# Mutating a minibinder against a bacterial cupin

The target is a bacterial ChrR-like cupin domain-containing protein.

Target sequence: MKSFVTYWNPLDLENSDKWEEIEGSNGQLWQLTLAIDSETGDYTRLTKFVNGANTEKFGAKNHNYPEEILILCGRLYDAAFDQWLSAGYYASRPPGEVHGPFIADGECIVLEISYPSQLSTVN

Starting minibinder: QDNVDMAELFEDAMEFDPELRDMFENLSPSDKLQFIAMMQHQGQQIVDEYRRQFPDNPGVDPDNPDFIRFLADYFKDMIYNMLIP

Computed backbone of the complex, before any changes:
């Protein structure tokens, strides 16, 4: 099961040193794992896009597992959907759904709740 | 049910493909933990996908070059896809 965490605010400036840069992002993308199941890889994570961040170099992506996302702040453009996503947008992505690359307008923070333990067992 | 050691196979895949080794070694500590957990948990599913793609060459050992190349490519794709939300 995912790790246990008592109430804390990962967005508080005192926690800024806990965020980890995504390798190759040139300071544009940062992540903070909130909870992880060390046996399955199931995770709850925040990803921060700095203003103007562009993930074109990473291309469009898909996961072979289901993932939920919620935009917490800012706006995020998803090129695969040709759509801007403002704060409050939620998605429950099926395995294999192509998404990205992304462009951020303002600092954008995305909550991810992902289930690698539920690999695509297609209907 | 296959009796494969995914940790051993991952090491073999990194020896085969230095690009995979570089991608893994450059992951943050959190991302390394996540990748290792996913890779080890998904071992049978990875083997099943290999055999779906290579039905005429189903051996899952490090001396099978089709399998090791498939693993290296599979793991690189897994790392790439897990980094972006």

All structures and changes in binding described here come from computation, not from measurement.

## Helix 4 and the start of helix 3

The first variant is Tyr74→Arg + Asn81→Gln, both in the binder's helix 4. Tyr74 only grazes the target's Asn64, while Asn81 makes a backbone hydrogen bond with its His63. The pair is predicted to be neutral, so the starting design remains the baseline, the best design so far and the one each variant builds on. The longer Gln81 reaches the target's Lys61 and Asn62, but these added contacts bring no net gain.

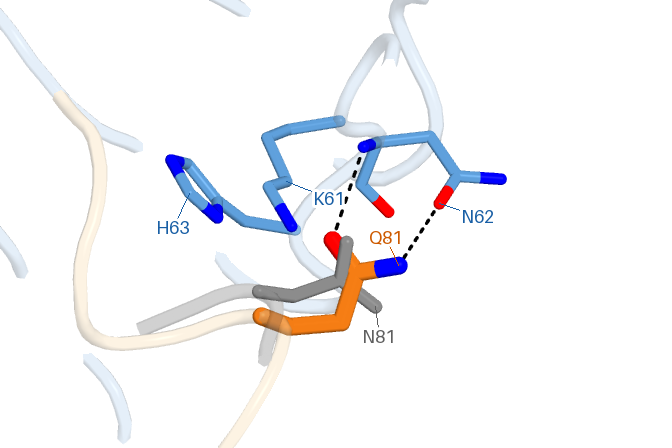
Asn81→Gln beside target residues Lys61, Asn62 and His63, with the old side chain in gray, the new one in orange and the target's residues in blue. Throughout, dashed lines are the polar contacts of just the one model drawn; some don't hold up in repeat predictions, and the text doesn't count them.

Pro29→Lys + His41→Lys changes helix 3, where Pro29 brushes the target's Glu20 and His41 rests against its Thr40. Predicted affinity falls. The binder cannot be placed reliably on the target, so there are no new contacts to explain why.

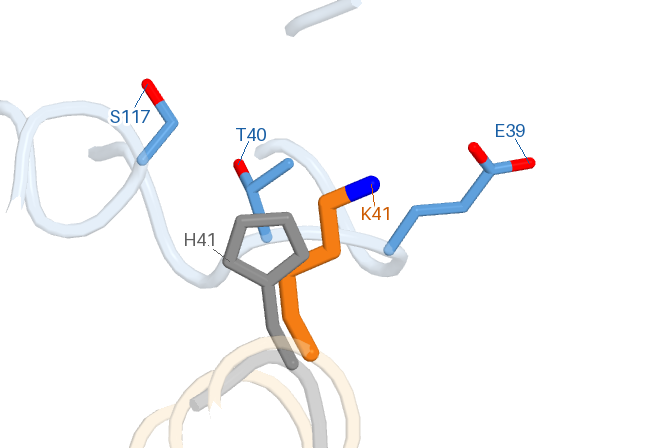
His41→Lys near the target's Glu39, Thr40 and Ser117.

Just before that helix, Asn26 lies against the target's Glu23, and Ser28 hydrogen-bonds to its Glu20. Asn26→Met + Ser28→Glu is predicted to weaken binding, and leaves the binding mode uncertain. Placing a negative charge near two glutamates is a plausible cause.

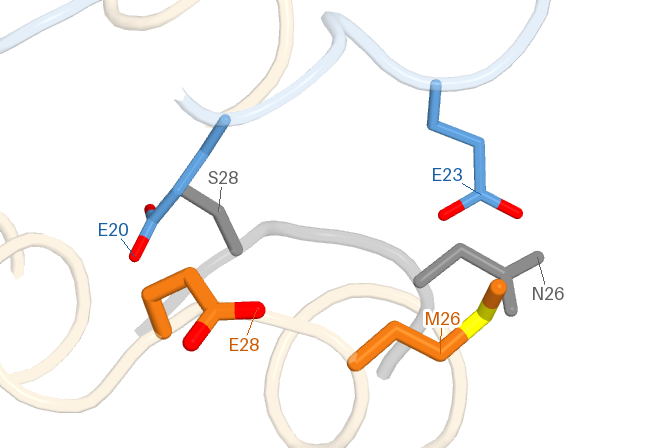
Asn26→Met + Ser28→Glu with the target's Glu20 and Glu23.

Asn81→His + Met82→Glu replaces helix 4 residues that make backbone hydrogen bonds with the target's His63 and Arg45, respectively. The predicted effect is negative. Glutamate might seem a natural partner for that arginine, but no dependable model of the complex emerges to support such a pairing.

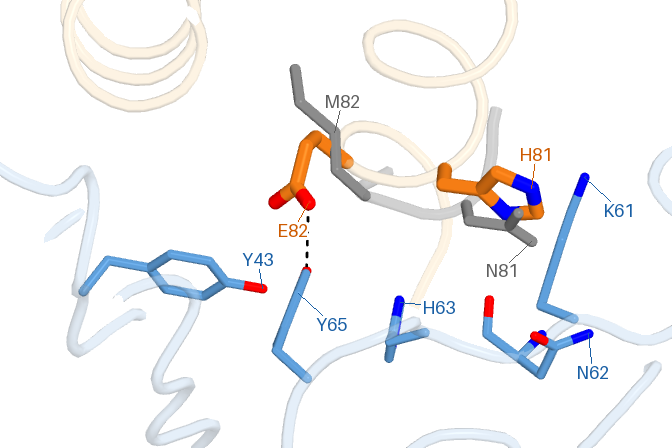
Asn81→His + Met82→Glu among the target's Tyr43, Lys61, His63 and Tyr65.

Asn26→Ser + Met82→Val shortens the residues that meet the target's Glu23 and Arg45. It scores below the baseline, again without a trustworthy bound structure. Valine is less suited to helices than methionine, though that explanation remains a guess.

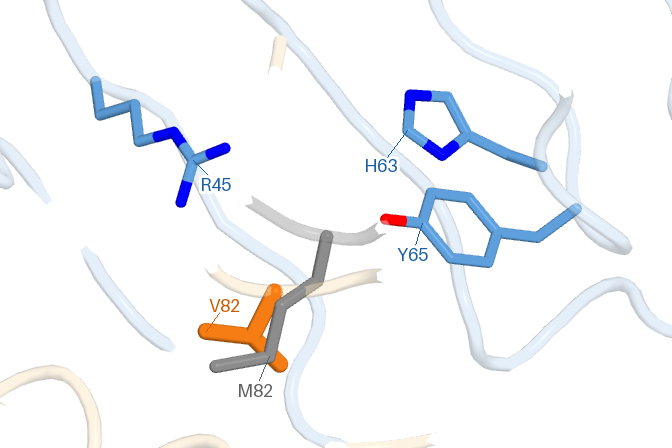
Met82→Val near the target's Arg45, His63 and Tyr65.

## Helix 3 and the C-terminal tail

Gln34→Ile + Tyr80→Ser spans helices 3 and 4. Gln34 sits against the target's Ile36 and Tyr43, while Tyr80 scarcely reaches its Lys61. Predicted affinity rises sharply, and this variant becomes the baseline. Ile34 keeps the same neighbors, probably matching their hydrophobic surfaces better than an amide does, and Ser80 hydrogen-bonds to Lys61. The binder's Asp31 also gains a salt bridge with the target's Arg45. Either mutation, or both, could be responsible.

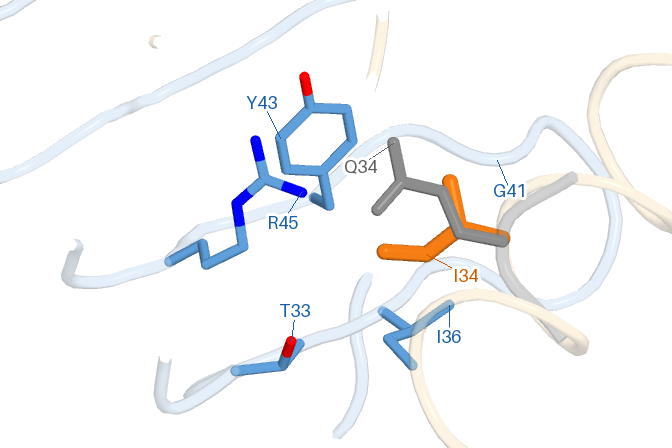
Gln34→Ile amid the target's Thr33, Ile36, Tyr43 and Arg45.

Ile84→Gln + Pro85→Phe alters the binder's tail. Ile84 touches the target's Phe58, Lys61 and Phe102, and Pro85 occupies a pocket lined by its Thr47, Phe49 and Glu112. The change is predicted to be deleterious. Gln84 loses both aromatic contacts, while Phe85 leaves Thr47 and Glu112 for a patch that includes the target's Ile22, Leu29 and Phe58. The ring may be too bulky for the original site, and glutamine too polar for its surroundings.

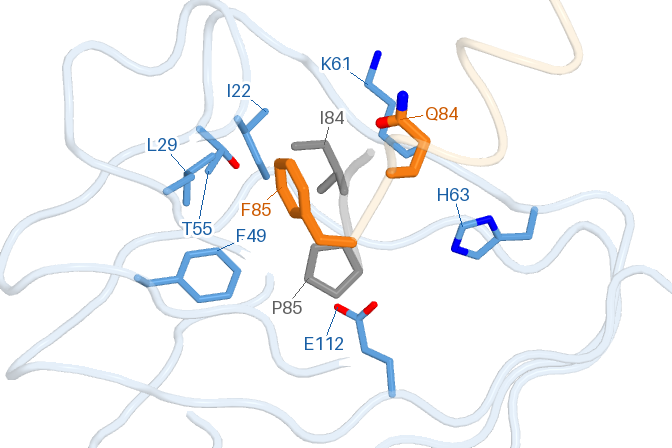
Ile84→Gln + Pro85→Phe with the target's Ile22, Leu29, Phe49 and Lys61.

Ser80→His + Pro85→Val exchanges the serine bonded to the target's Lys61 along with the proline in the pocket. Predicted affinity is essentially unchanged, and neither mutation is kept. Val85 adds contacts with the target's Phe102 and Val110, while His80 holds Lys61 through a backbone hydrogen bond in place of serine's side-chain bond. A gain at one site may offset a loss at the other.

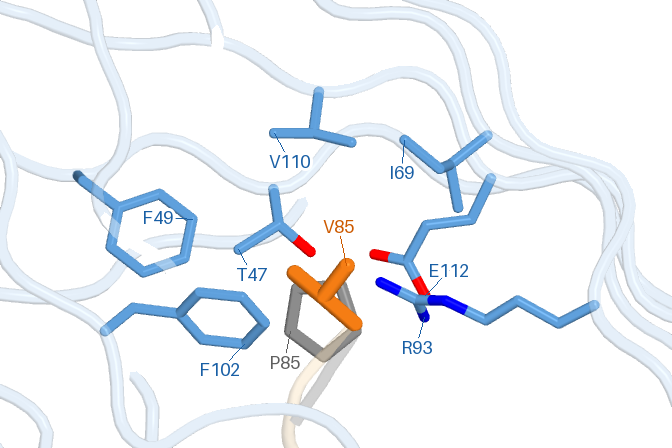
Pro85→Val among the target's Thr47, Phe49, Phe102 and Val110.

In helix 3, Met38 nestles against the target's Gly41, Tyr65 and Pro116, and His41 against its Thr40. Met38→Lys + His41→Tyr scores far below the baseline. Tyr41 adds the target's Ser117, but Lys38 retains only Pro116. A charged side chain probably fits poorly in the largely nonpolar space that methionine fills.

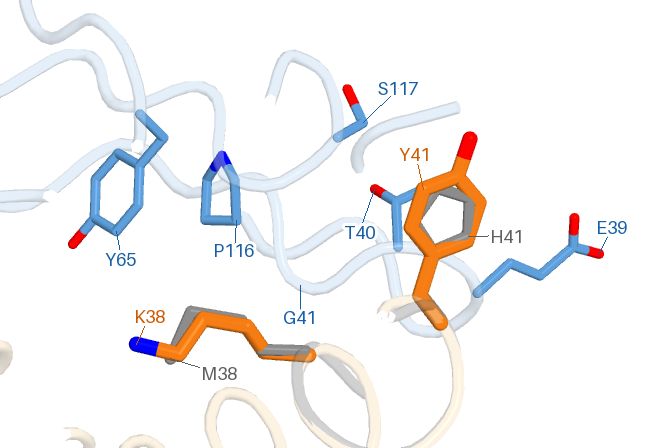
Met38→Lys + His41→Tyr beside the target's Thr40, Gly41, Tyr65 and Pro116.

Met38→His + Pro85→Met changes that same methionine and the proline next to the target's Phe49. The predicted effect is negative. Met85 extends to the target's Leu76, Phe102 and Val110, but His38, like lysine, loses its hold on Gly41 and Tyr65. That loss may outweigh anything gained in the pocket.

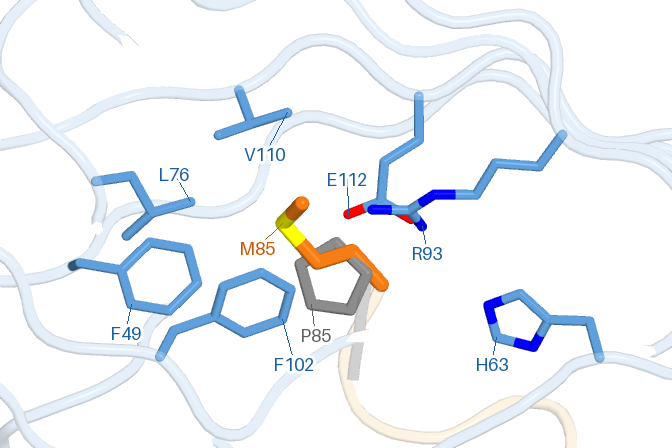
Pro85→Met with the target's Phe49, Leu76, Phe102 and Val110.

Gln42→Leu + Ile84→Trp replaces a helix 3 contact with the target's Leu119 and the tail residue beside its Phe58 and Phe102. Predicted affinity falls steeply. Leu42 finds no lasting partner, and Trp84 trades Phe102 for the target's Ile22, Ser25 and Leu29. The binder's Ser80 and Asn81 also lose hydrogen bonds, suggesting that the large indole displaces the neighboring chain.

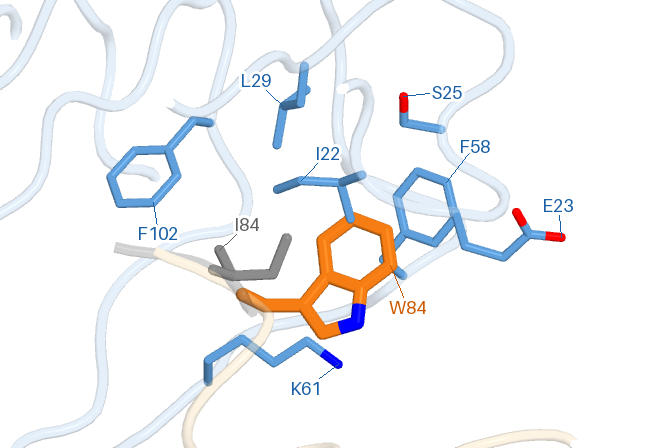
Ile84→Trp among the target's Ile22, Ser25, Leu29, Phe58 and Phe102.

## Along the face of helix 3

Ser30→Asn + Ile34→Leu acts where Ser30 meets the target's Thr33 and Ile34 meets its Ile36 and Tyr43. It is predicted to weaken binding greatly. Leu34 shifts from Ile36 toward the target's Gly41, Asn30 moves onto Ile36, and the binder's Asp31 loses its salt bridge. Side-chain shape may matter here as much as hydrophobicity, although Asn30 could share the blame.

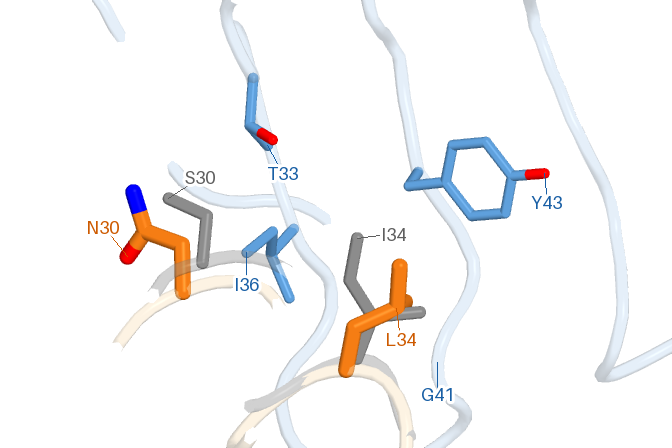
Ser30→Asn + Ile34→Leu against the target's Thr33, Ile36, Gly41 and Tyr43.

Farther along, Ala37 touches the target's Ser38, and Gln42 its Leu119. Ala37→Leu + Gln42→Asn scores below the baseline. Both contacts survive, Leu37 adds the target's Gly41, and Asn42 hydrogen-bonds to the backbone of its Pro116. The contacts do not explain the decline.

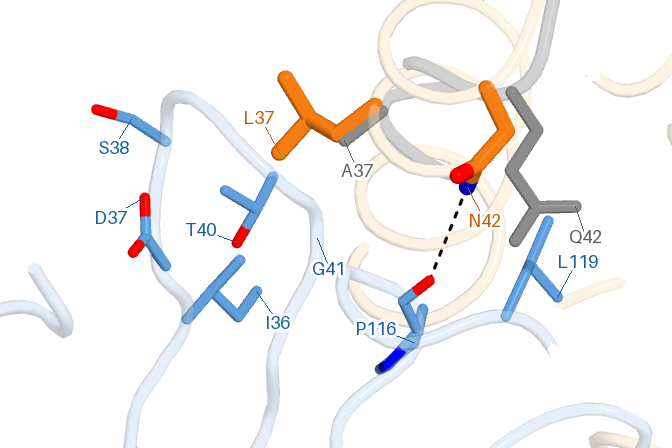
Ala37→Leu + Gln42→Asn with the target's Ser38, Gly41, Pro116 and Leu119.

Ser28→Asn + Asp31→Tyr involves a hydrogen bond to the target's Glu20 and the salt bridge to its Arg45. The pair is predicted to be strongly deleterious. Asn28 preserves the bond to Glu20, while Tyr31 lies against Arg45 and hydrogen-bonds to the target's Gln31. A neutral ring cannot balance arginine's charge, so the missing salt bridge is a likely cost.

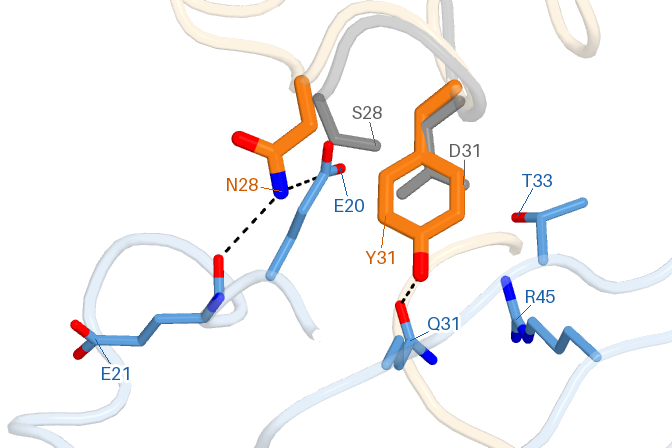
Ser28→Asn + Asp31→Tyr near the target's Glu20, Gln31, Thr33 and Arg45.

## The tail pocket and the flanking helices

Gln45→His + Pro85→Ile changes a helix 3 residue beside the target's Leu119 and the proline among its Thr47, Phe49 and Glu112. This variant is predicted to strengthen binding and becomes the new baseline. His45 still touches Leu119. Ile85 keeps proline's neighbors, adds the target's Phe102 and Val110, and makes backbone hydrogen bonds with its His63, Arg93 and His99. Fuller hydrophobic filling of the pocket is the likely benefit, though valine makes similar contacts and His45 may contribute.

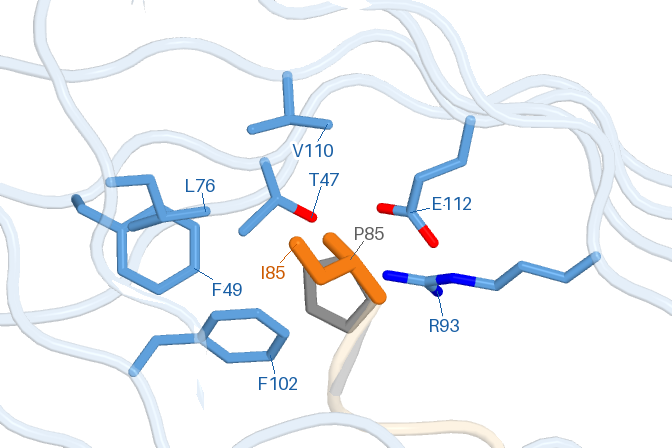
Pro85→Ile among the target's Thr47, Phe49, Arg93, Phe102 and Val110.

Ser28→Asn + Ile34→His revisits the serine bonded to the target's Glu20 and the isoleucine on its Ile36 and Tyr43. The predicted effect is large and negative. This time Asn28 loses the hydrogen bond. His34 keeps both neighbors and bonds to the target's Thr33, but its polar ring probably suits this patch less well. Asn28 is also suspect, since both variants carrying it fare badly.

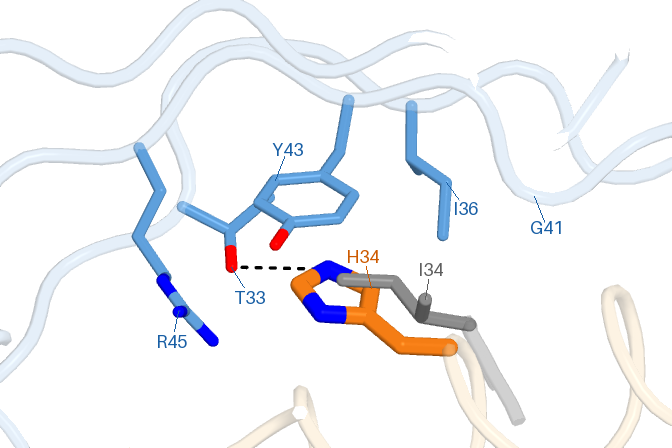
Ile34→His beside the target's Thr33, Ile36 and Tyr43.

In the current baseline, Leu33 makes only glancing contact with the target's Ile36, and Tyr74 hydrogen-bonds to its Asn64. With Leu33→Ile + Tyr74→Ala, predicted affinity falls. Ile33 settles against Ile36, but Ala74 has no stable contact with the target. Losing the tyrosine may be the cost, even though the binder's Gln42 picks up a bond to Asn64.

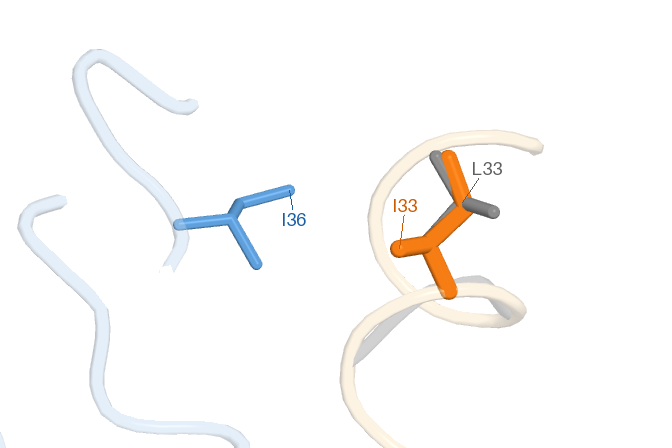
Leu33→Ile next to the target's Ile36.

Ala37→Asp + His41→Leu replaces the residues facing Ser38 and Thr40 in a target loop. It scores far below the baseline. Both new side chains still touch the loop, but the binder's Ser30, Met38 and Ser80 lose contacts elsewhere. Asp37 brings a negative charge near the target's own Asp37 and Glu39, so repulsion is a reasonable inference.

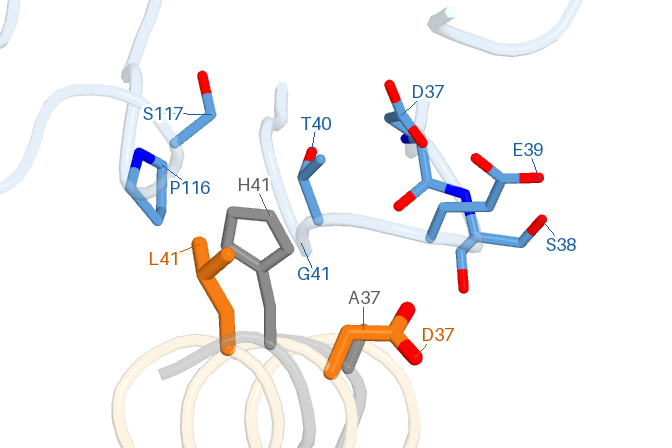
Ala37→Asp + His41→Leu along the target's Asp37, Ser38, Glu39 and Thr40.

Leu33→Lys + Leu83→Phe swaps one leucine that skims the target's Ile36 and another that makes a backbone hydrogen bond with its Gln31. The variant is predicted to weaken binding. Lys33 lies against Ile36, and Phe83 keeps the bond while reaching the target's Ile22 and Phe58. However, the binder's Ser80 loses its side-chain bond to the target's Lys61, and Met38 slips off its Gly41, perhaps as the binder shifts to accommodate the ring.

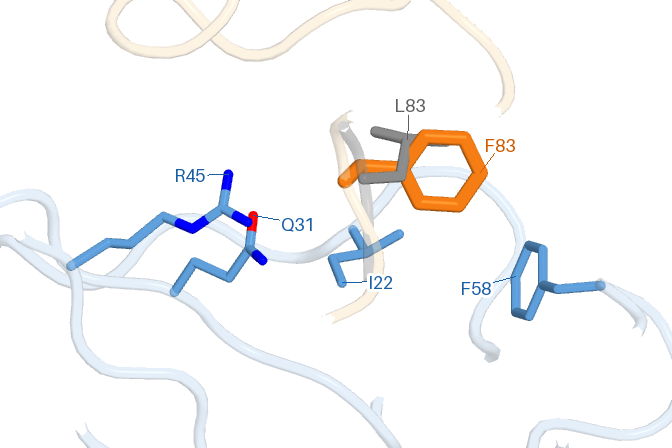
Leu83→Phe with the target's Ile22, Gln31, Arg45 and Phe58.

## The whole interface

The best design carries Gln34→Ile + Gln45→His + Tyr80→Ser + Pro85→Ile. It is predicted to bind far better than the starting design, and its interface is modelled with confidence.

Final sequence: QDNVDMAELFEDAMEFDPELRDMFENLSPSDKLIFIAMMQHQGQHIVDEYRRQFPDNPGVDPDNPDFIRFLADYFKDMISNMLII

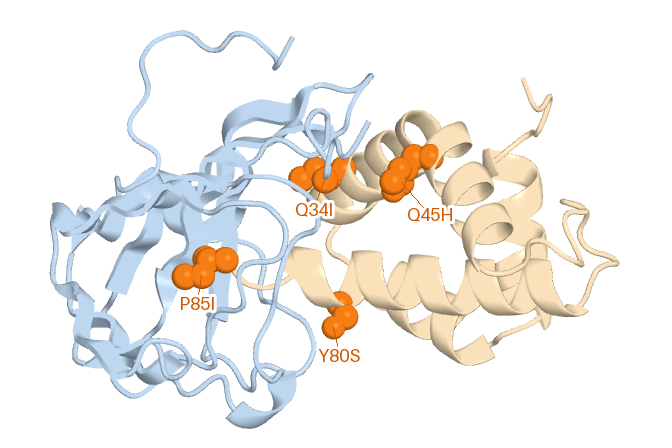
The final complex, with the target in pale blue, the binder in pale orange and the side chains that differ from the start as orange spheres.

The predictions favor a binder that grips this target with both helix 3 and its tail, although every mutation comes paired with another, so preferences at single positions are inferences. On helix 3, they favor isoleucine at 34 against the target's Ile36 and Tyr43, methionine at 38 beside its Gly41 and Pro116, and aspartate at 31 opposite its Arg45. Serines at 28 and 30 supply small hydrogen-bond donors for the target's Glu20.

Toward the tail, the favored design has a small polar residue at 80 for the target's Lys61, followed by backbone hydrogen bonds from positions 81 to 83. Branched aliphatic side chains complete the grip: Ile84 against the target's Phe58 and Phe102, and Ile85 in the pocket around its Phe49 and Val110.

The predictions argue against large aromatic rings at binder positions 83 to 85, lysine or histidine at 38, leucine or polar residues at 34, and negative charges at 28 or 37, near the target's acidic residues. Extra contacts alone are a poor guide, especially when they come at the expense of an existing salt bridge or hydrogen bond.